# A minibinder against a streptococcal PfkB family carbohydrate kinase

The most distinctive residue of this site was a target lysine, cradled by backbone hydrogen bonds from a strand and loop of the binder. It belongs to a PfkB family carbohydrate kinase from Streptococcus, and the sequence used may represent just one domain. Every structure and binding outcome here was computed, and none was measured.

Target sequence: MSKIVVVGSISMDLVMRTKRIPEGGETIFGDSFNIVPGGKGANQAVAIGRLSSVEDNIYIFGNVGEDIFSADLLSNLQNNDISTAYVGTVPQSTGVAQITLYGGDNRIIYYPGANREFN

Starting minibinder, 72 residues: GEEEQDPVFRLDGKYEVRIYLSGDEADNIVTIAVRDLASEDPDDYEEFEVEAEPWDLADVVVESIRDFVESR

That lysine, Lys40, lay at the start of a target helix running to Leu51, and the binder's Ser22, Asp24 and Asp27 held it. The binder's first two strands covered the Gln44 and Ile48 side of this helix, while its own helix lay against the target's Asn43, Val46, Ala47, Arg50 and Leu51. A script chose the mutations, all in the binder, and each mutant was compared with the baseline, meaning the best design up to that point.

## 1. D6M+L21V+I65V

Carrying D6M+L21V+I65V, the binder formed a weaker predicted interaction than the baseline. Val21, on the second strand, still met the target's Lys40 and Gln44, and helical Val65 still met its Leu51. Position 6 made no lasting contact either way. The binder's Arg66 lost its hydrogen bond to the target's Arg50 backbone, but no single mutation could be blamed.

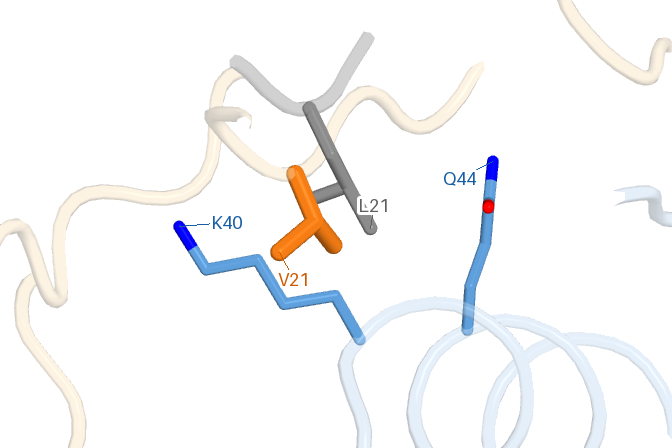
L21V beside target Lys40 and Gln44, with the old side chain gray, the new one orange and target residues blue. Only one of the repeated predictions is pictured each time, with dashes for its possible hydrogen bonds; only those that persist from model to model count as bonds in the text.

## 2. Q5R+L21V+L57M

Consider Q5R+L21V+L57M. Predicted affinity rose, and this mutant became the baseline. Arg5, on the first strand, now grazed the target's Gln44, Val21 kept Gln44 but left Lys40, and helical Met57 rested on the target's Asn43 as leucine had. These small shifts did not explain the gain, and L21V had now appeared in both a losing and a winning mutant.

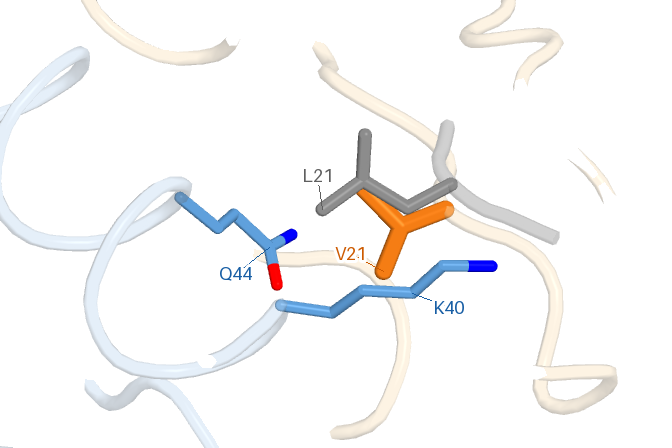
L21V beside target Lys40 and Gln44.

## 3. V21L+D59R+V61N

A strand reversion with two helix changes, V21L+D59R+V61N, greatly weakened predicted binding and left no reliable placement. In the baseline, Asp59 formed a salt bridge with the target's Arg50, and Val61 covered its Ala47. Setting arginine against arginine and burying a polar amide were both plausible penalties.

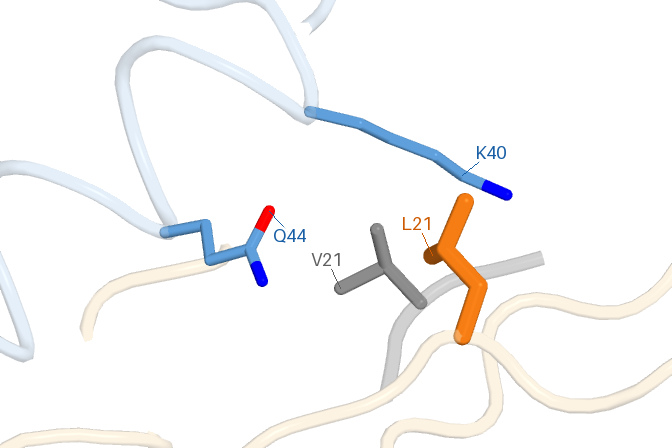
V21L laid onto the earlier design's pose, with target Lys40 and Gln44.

## 4. E25D+E53Q+D59N

What E25D+E53Q+D59N produced was weaker predicted binding. Loop residue Glu25 had lain against the target's Tyr110, whereas the shorter aspartate only brushed Lys40. Asn59 made a hydrogen bond to the target's Arg50 in place of the salt bridge, and position 53 stayed marginal. Lost reach, lost charge pairing or both could account for the drop.

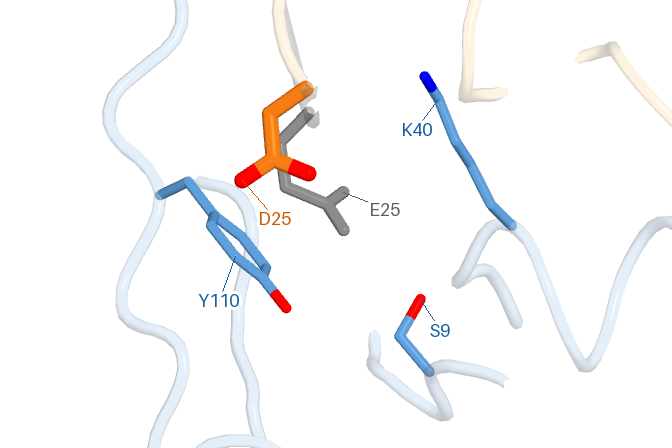
E25D with target Ser9, Lys40 and Tyr110.

## 5. E25D+D27A+A58G

With E25D+D27A+A58G, the modelled interaction was far weaker than the baseline's, and the binder's position became uncertain. Helical Ala58 had nestled against the target's Asn43 and Val46; glycine removes that methyl group and tends to destabilize helices. The other two mutations altered the loop around the target's Lys40, so either region might have been responsible.

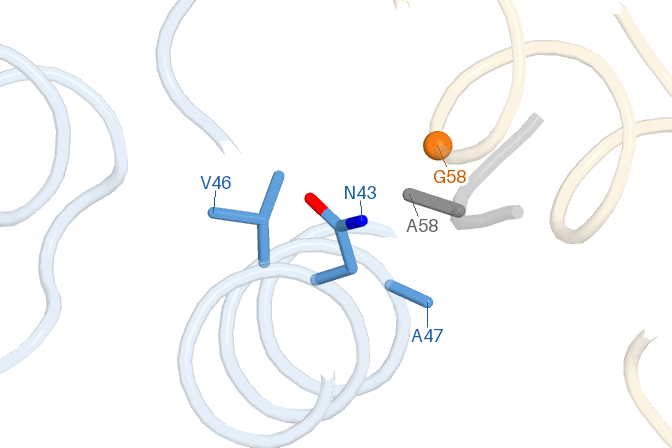
A58G with target Asn43, Val46 and Ala47.

## 6. I19L+E25S+A58G

Take I19L+E25S+A58G. Computed affinity fell sharply, with no trustworthy complex to inspect. Ile19, on the second strand, had bonded to the target's Gln44 through its backbone, which leucine could in principle also do. Serine, however, probably lacked the reach to the target's Tyr110, and the Ala58 methyl was again missing.

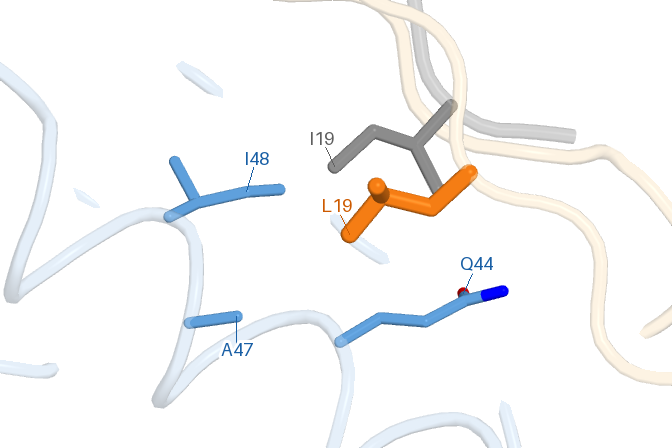
I19L with target Gln44, Ala47 and Ile48.

## 7. F9W+P54A+A58I

Spanning strand, loop and helix, F9W+P54A+A58I greatly weakened predicted binding. Trp9 retained the target's Ile48 and Leu51, trading Ser52 for Ile4. Ala54 lost proline's backbone hydrogen bond to the target's Asn43 and its contact with Ile108. Ile58 sat against the target's Ala47 and Arg50 instead of Asn43 and Val46. The whole binder shifted, suggesting that the larger side chains did not fit the original arrangement.

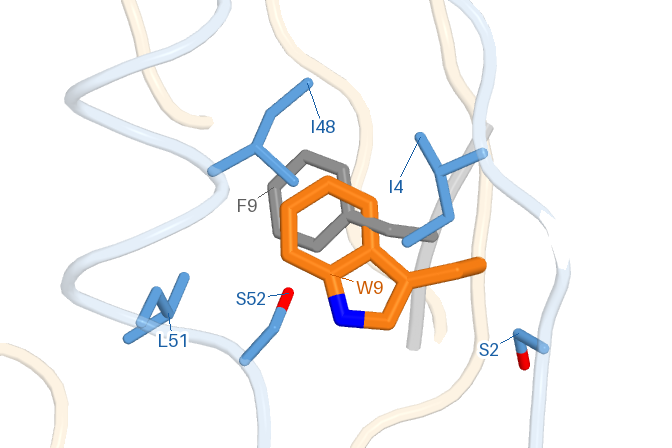
F9W with target Ile4, Ile48, Leu51 and Ser52.

## 8. V8T+F9I+I19V

What came of V8T+F9I+I19V was much weaker computed binding, without a dependable pose. Val8 had been peripheral, but Phe9 had spread from the first strand across the target's Ile48, Leu51 and Ser52. Removing its ring while shortening neighbouring Ile19 may have left this largely hydrophobic patch poorly covered.

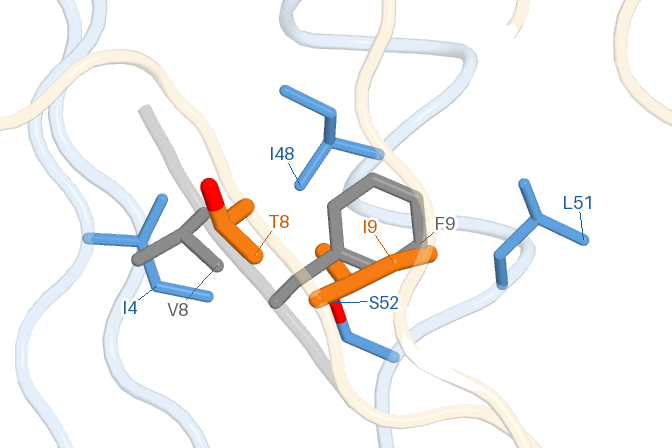
F9I and V8T with target Ile4, Ile48, Leu51 and Ser52.

## 9. D24L+D27E+A58G

Bearing D24L+D27E+A58G, the binder had a far weaker predicted interaction and could not be placed with confidence. Both aspartates had held the target's Lys40 through their backbones, but their side chains may have shaped the loop and complemented the lysine's charge. With A58G present too, their contribution could not be separated.

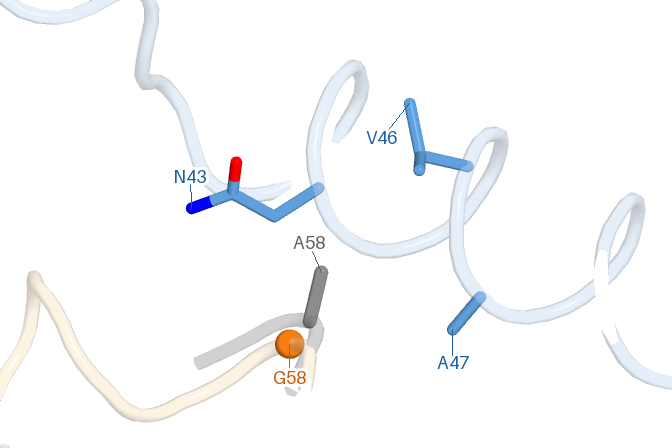
A58G with target Asn43, Val46 and Ala47.

## 10. E4M+D6M+P7A

Consider E4M+D6M+P7A, all on the first strand. Predicted affinity rose, and these mutations were carried into the new baseline. Met4 lost glutamate's faint contacts, Met6 grazed the target's Gln44, and Ala7 only skimmed the Val6, Gln44 and Ile48 surface where proline had sat.

New packing appeared elsewhere, with Ile19 against the target's Ile48 and Met57 against its Gln44. Removing a strand proline and two negative charges perhaps let the binder settle more closely, although no mutation was tested alone.

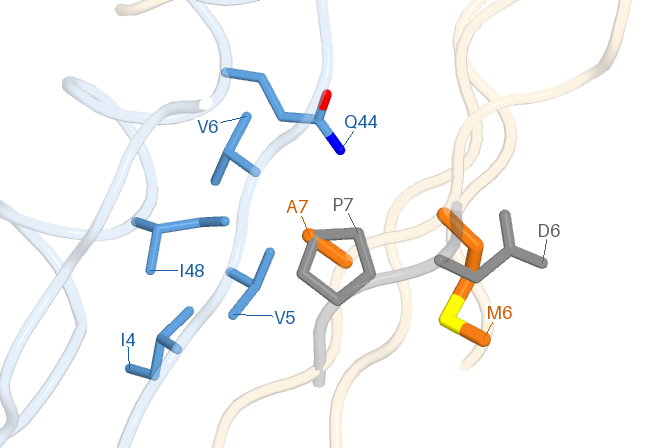
P7A and D6M with target Val5, Val6, Gln44 and Ile48.

## 11. F9I+E25D+E53K

One strand and two loop mutations, F9I+E25D+E53K, greatly weakened modelled binding. In this baseline, Glu25 made hydrogen bonds to the target's Ser9 and Lys40 backbone; aspartate exchanged them for a bond to Tyr110. Ile9 kept the target's Ile48 and Leu51 but lost Ile4 and Ser52. Position 53 remained peripheral despite its reversed charge, so reduced reach at 9 and 25 seemed the likelier cause.

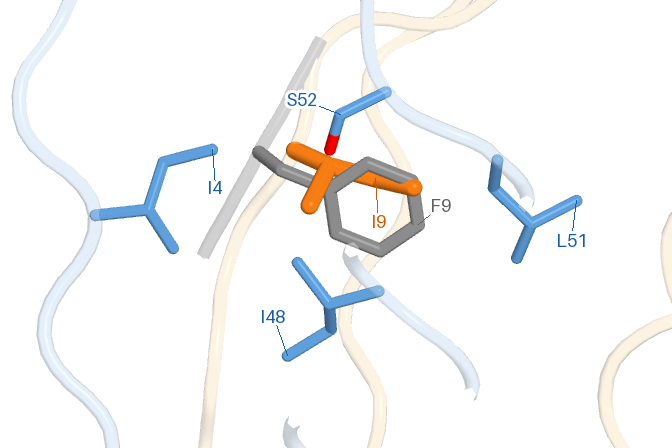
F9I with target Ile4, Ile48, Leu51 and Ser52.

## 12. E25F+P54H+A58L

What E25F+P54H+A58L gave was far weaker predicted binding and no credible arrangement of the chains. Phenylalanine could not supply the side-chain hydrogen bonds of Glu25. Histidine removed a rigid proline beside the target's Asn43 and Ile108, and leucine probably crowded the space that Ala58 had filled.

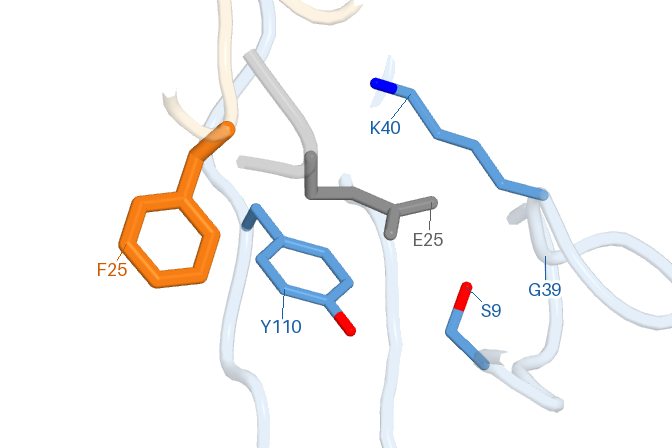
E25F laid onto the earlier design's pose, with target Ser9, Gly39, Lys40 and Tyr110.

## 13. A7D+L11F+A58W

Carrying A7D+L11F+A58W, the binder made a much weaker computed interaction, and its pose was unresolved. Tryptophan was presumably too large for alanine's place against the target's Asn43 and Val46. Asp7 also introduced charge where alanine had skimmed a mostly nonpolar surface, while Phe11 enlarged a side chain facing the target's Leu51.

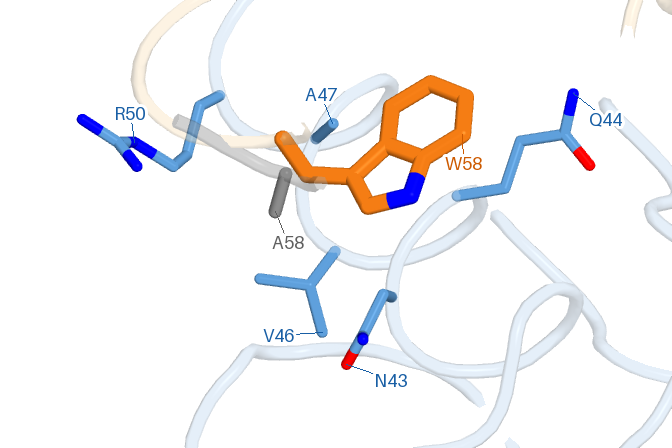
A58W with target Asn43, Val46, Ala47 and Arg50.

## 14. E3K+S22N+R66L

Take E3K+S22N+R66L. Predicted affinity dropped steeply. Position 3 stayed off the interface, and Asn22 kept the backbone bond to the target's Lys40 while adding one through its side chain. Helical Leu66 still met the target's Leu51 but lacked arginine's hydrogen bond to the Arg50 backbone. Trp55 and Met57 also lost contact with the target's Asn106 and Gln44, respectively. These changes hardly explained so large a fall.

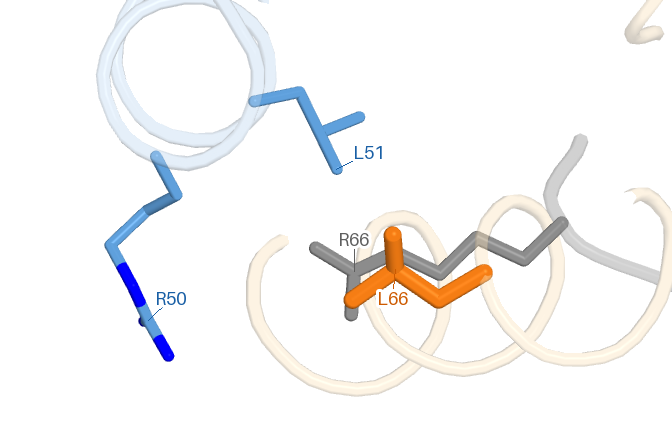
R66L with target Arg50 and Leu51.

## 15. E3Q+L11F+R66K

A fairly conservative set, E3Q+L11F+R66K, left predicted binding about the same, and the baseline was kept. Gln3 made no stable contact, and Phe11 and Lys66 both stayed on the target's Leu51. Lysine also gave up the bond to the target's Arg50 backbone, which argued against that loss alone explaining the previous mutant.

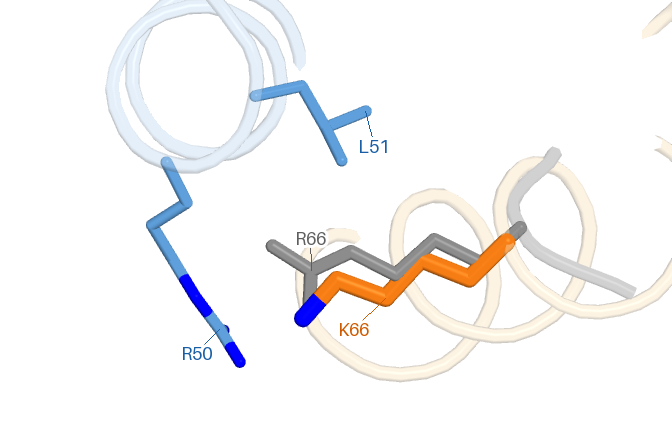
R66K with target Arg50 and Leu51.

## 16. E3Q+I19Y+M57Y

What E3Q+I19Y+M57Y yielded was weaker modelled binding. Gln3 again stayed clear, and Tyr19 kept isoleucine's contacts while adding the target's Ala47. Tyr57 touched only Asn43 of the target, where methionine had also reached Lys40 and Gln44. Pro54 lost its backbone bond and Ala58 its packing, as though the aromatic rings had nudged the start of the binder's helix away.

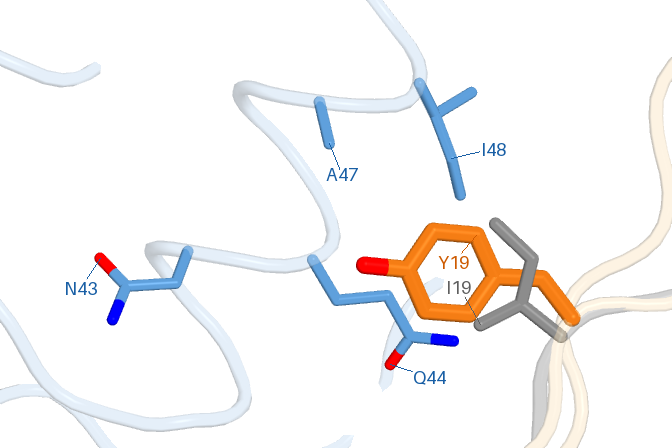
I19Y with target Asn43, Gln44, Ala47 and Ile48.

## 17. A7P+F9L+L11K

With A7P+F9L+L11K, the predicted interaction was far weaker than the baseline's. Lys11 abandoned the target's Leu51, Leu9 moved to its Ser2, Ile4 and Asp56, and Pro7 grazed its Ser53 and Asp56. In this shifted pose, Ile19 paired backbones with the target's Val5 and Val7, and Glu25 lost its bond to the target's Ser9. A smaller, partly charged strand face probably no longer suited the hydrophobic patch.

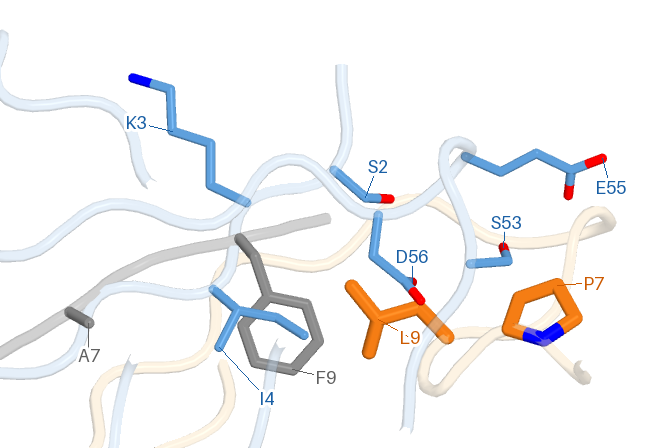
F9L and A7P, with the old binder laid onto the new pose, near target Ser2, Ile4, Ser53 and Asp56.

## 18. M6E+E53D+M57F

Consider M6E+E53D+M57F. Computed affinity was essentially unchanged, so the baseline stood. Glu6 remained marginal, and Asp53 lost a faint contact with the target's Asn106. Phe57 left the target's Lys40 but held Asn43 and, unlike tyrosine, Gln44. The backbone bond from Pro54 to the target's Asn43 disappeared here too, suggesting that it was dispensable.

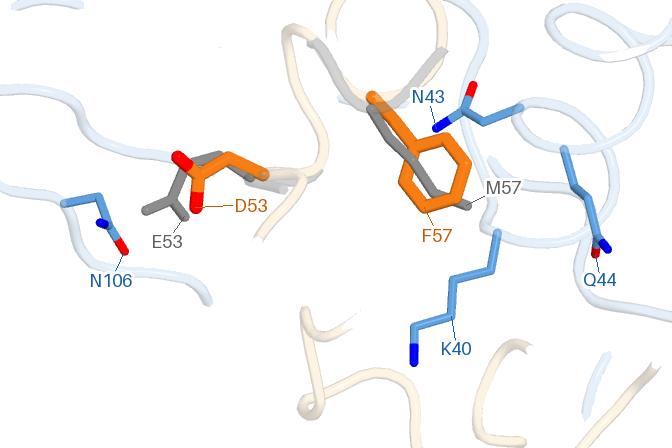
M57F and E53D with target Lys40, Asn43, Gln44 and Asn106.

## 19. G1A+V21M+V62L

Three enlargements, G1A+V21M+V62L, greatly weakened predicted binding and left the docking in doubt. Gly1 had been off the interface, but Val21 had fitted against the target's Lys40 and Gln44, and helical Val62 among its Ala47, Arg50 and Leu51. Extra bulk at either site could have disturbed the fit, though position 21 had accommodated leucine in the starting design.

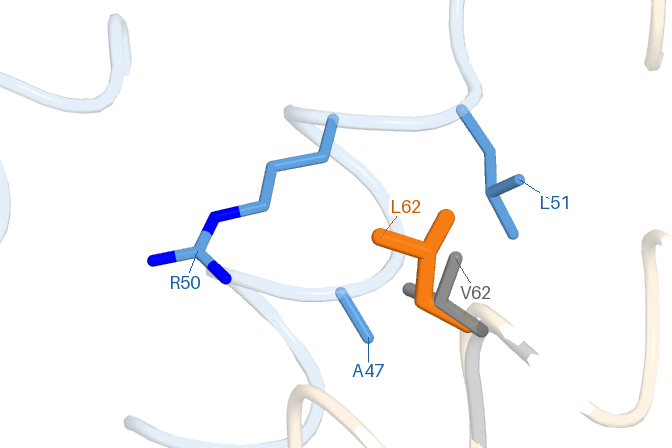
V62L with target Ala47, Arg50 and Leu51.

## The final design

The best design was mutant 10, which carried E4M+Q5R+D6M+P7A+L21V+L57M relative to the start. It was predicted to bind far better than the starting design, with a confidently modelled interface.

Final sequence: GEEMRMAVFRLDGKYEVRIYVSGDEADNIVTIAVRDLASEDPDDYEEFEVEAEPWDMADVVVESIRDFVESR

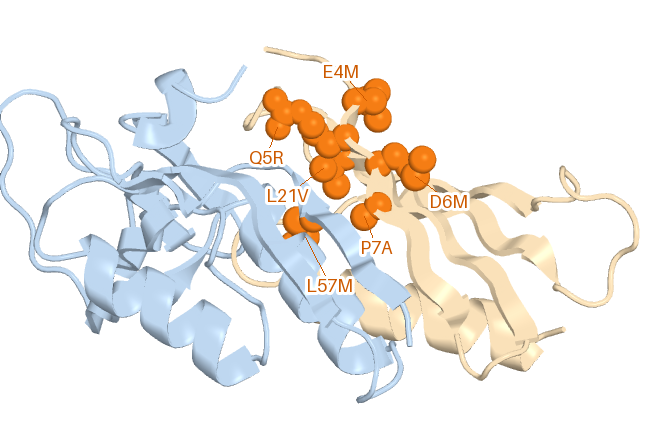
The final complex, with the target pale blue, the binder pale orange and side chains that differ from the start as orange spheres.

## What this target wants from a binder

Because mutations always came in groups, preferences at single positions remain inferences. Around the target's Lys40, the predictions favored backbone hydrogen bonds from binder Ser22, Asp24 and Asp27, with a glutamate at 25 long enough to reach the target's Ser9 and Tyr110. Opposite the target's Arg50, they favored the negative charge of Asp59.

Over the target's Ile48 and Leu51, they favored nonpolar cover from phenylalanine at 9, leucine or phenylalanine at 11, and isoleucines at 19 and 65, flanked by arginine or lysine at 66. Where the helices met, they favored compact side chains: Ala58, Val61 and Val62. Every mutant replacing Phe9 or Ala58, whether with something larger or smaller, fared far worse. Position 57 accommodated leucine, methionine or phenylalanine, while Pro54 and Trp55 covered the target's Ile108, Ile99 and Leu101.

The predictions argued against shortening Glu25, removing the charge at 59, crowding the helix contact, or putting polar groups on the hydrophobic face. They favored keeping those anchors while adjusting their surroundings, at binder positions 4 to 7, 21 and 57.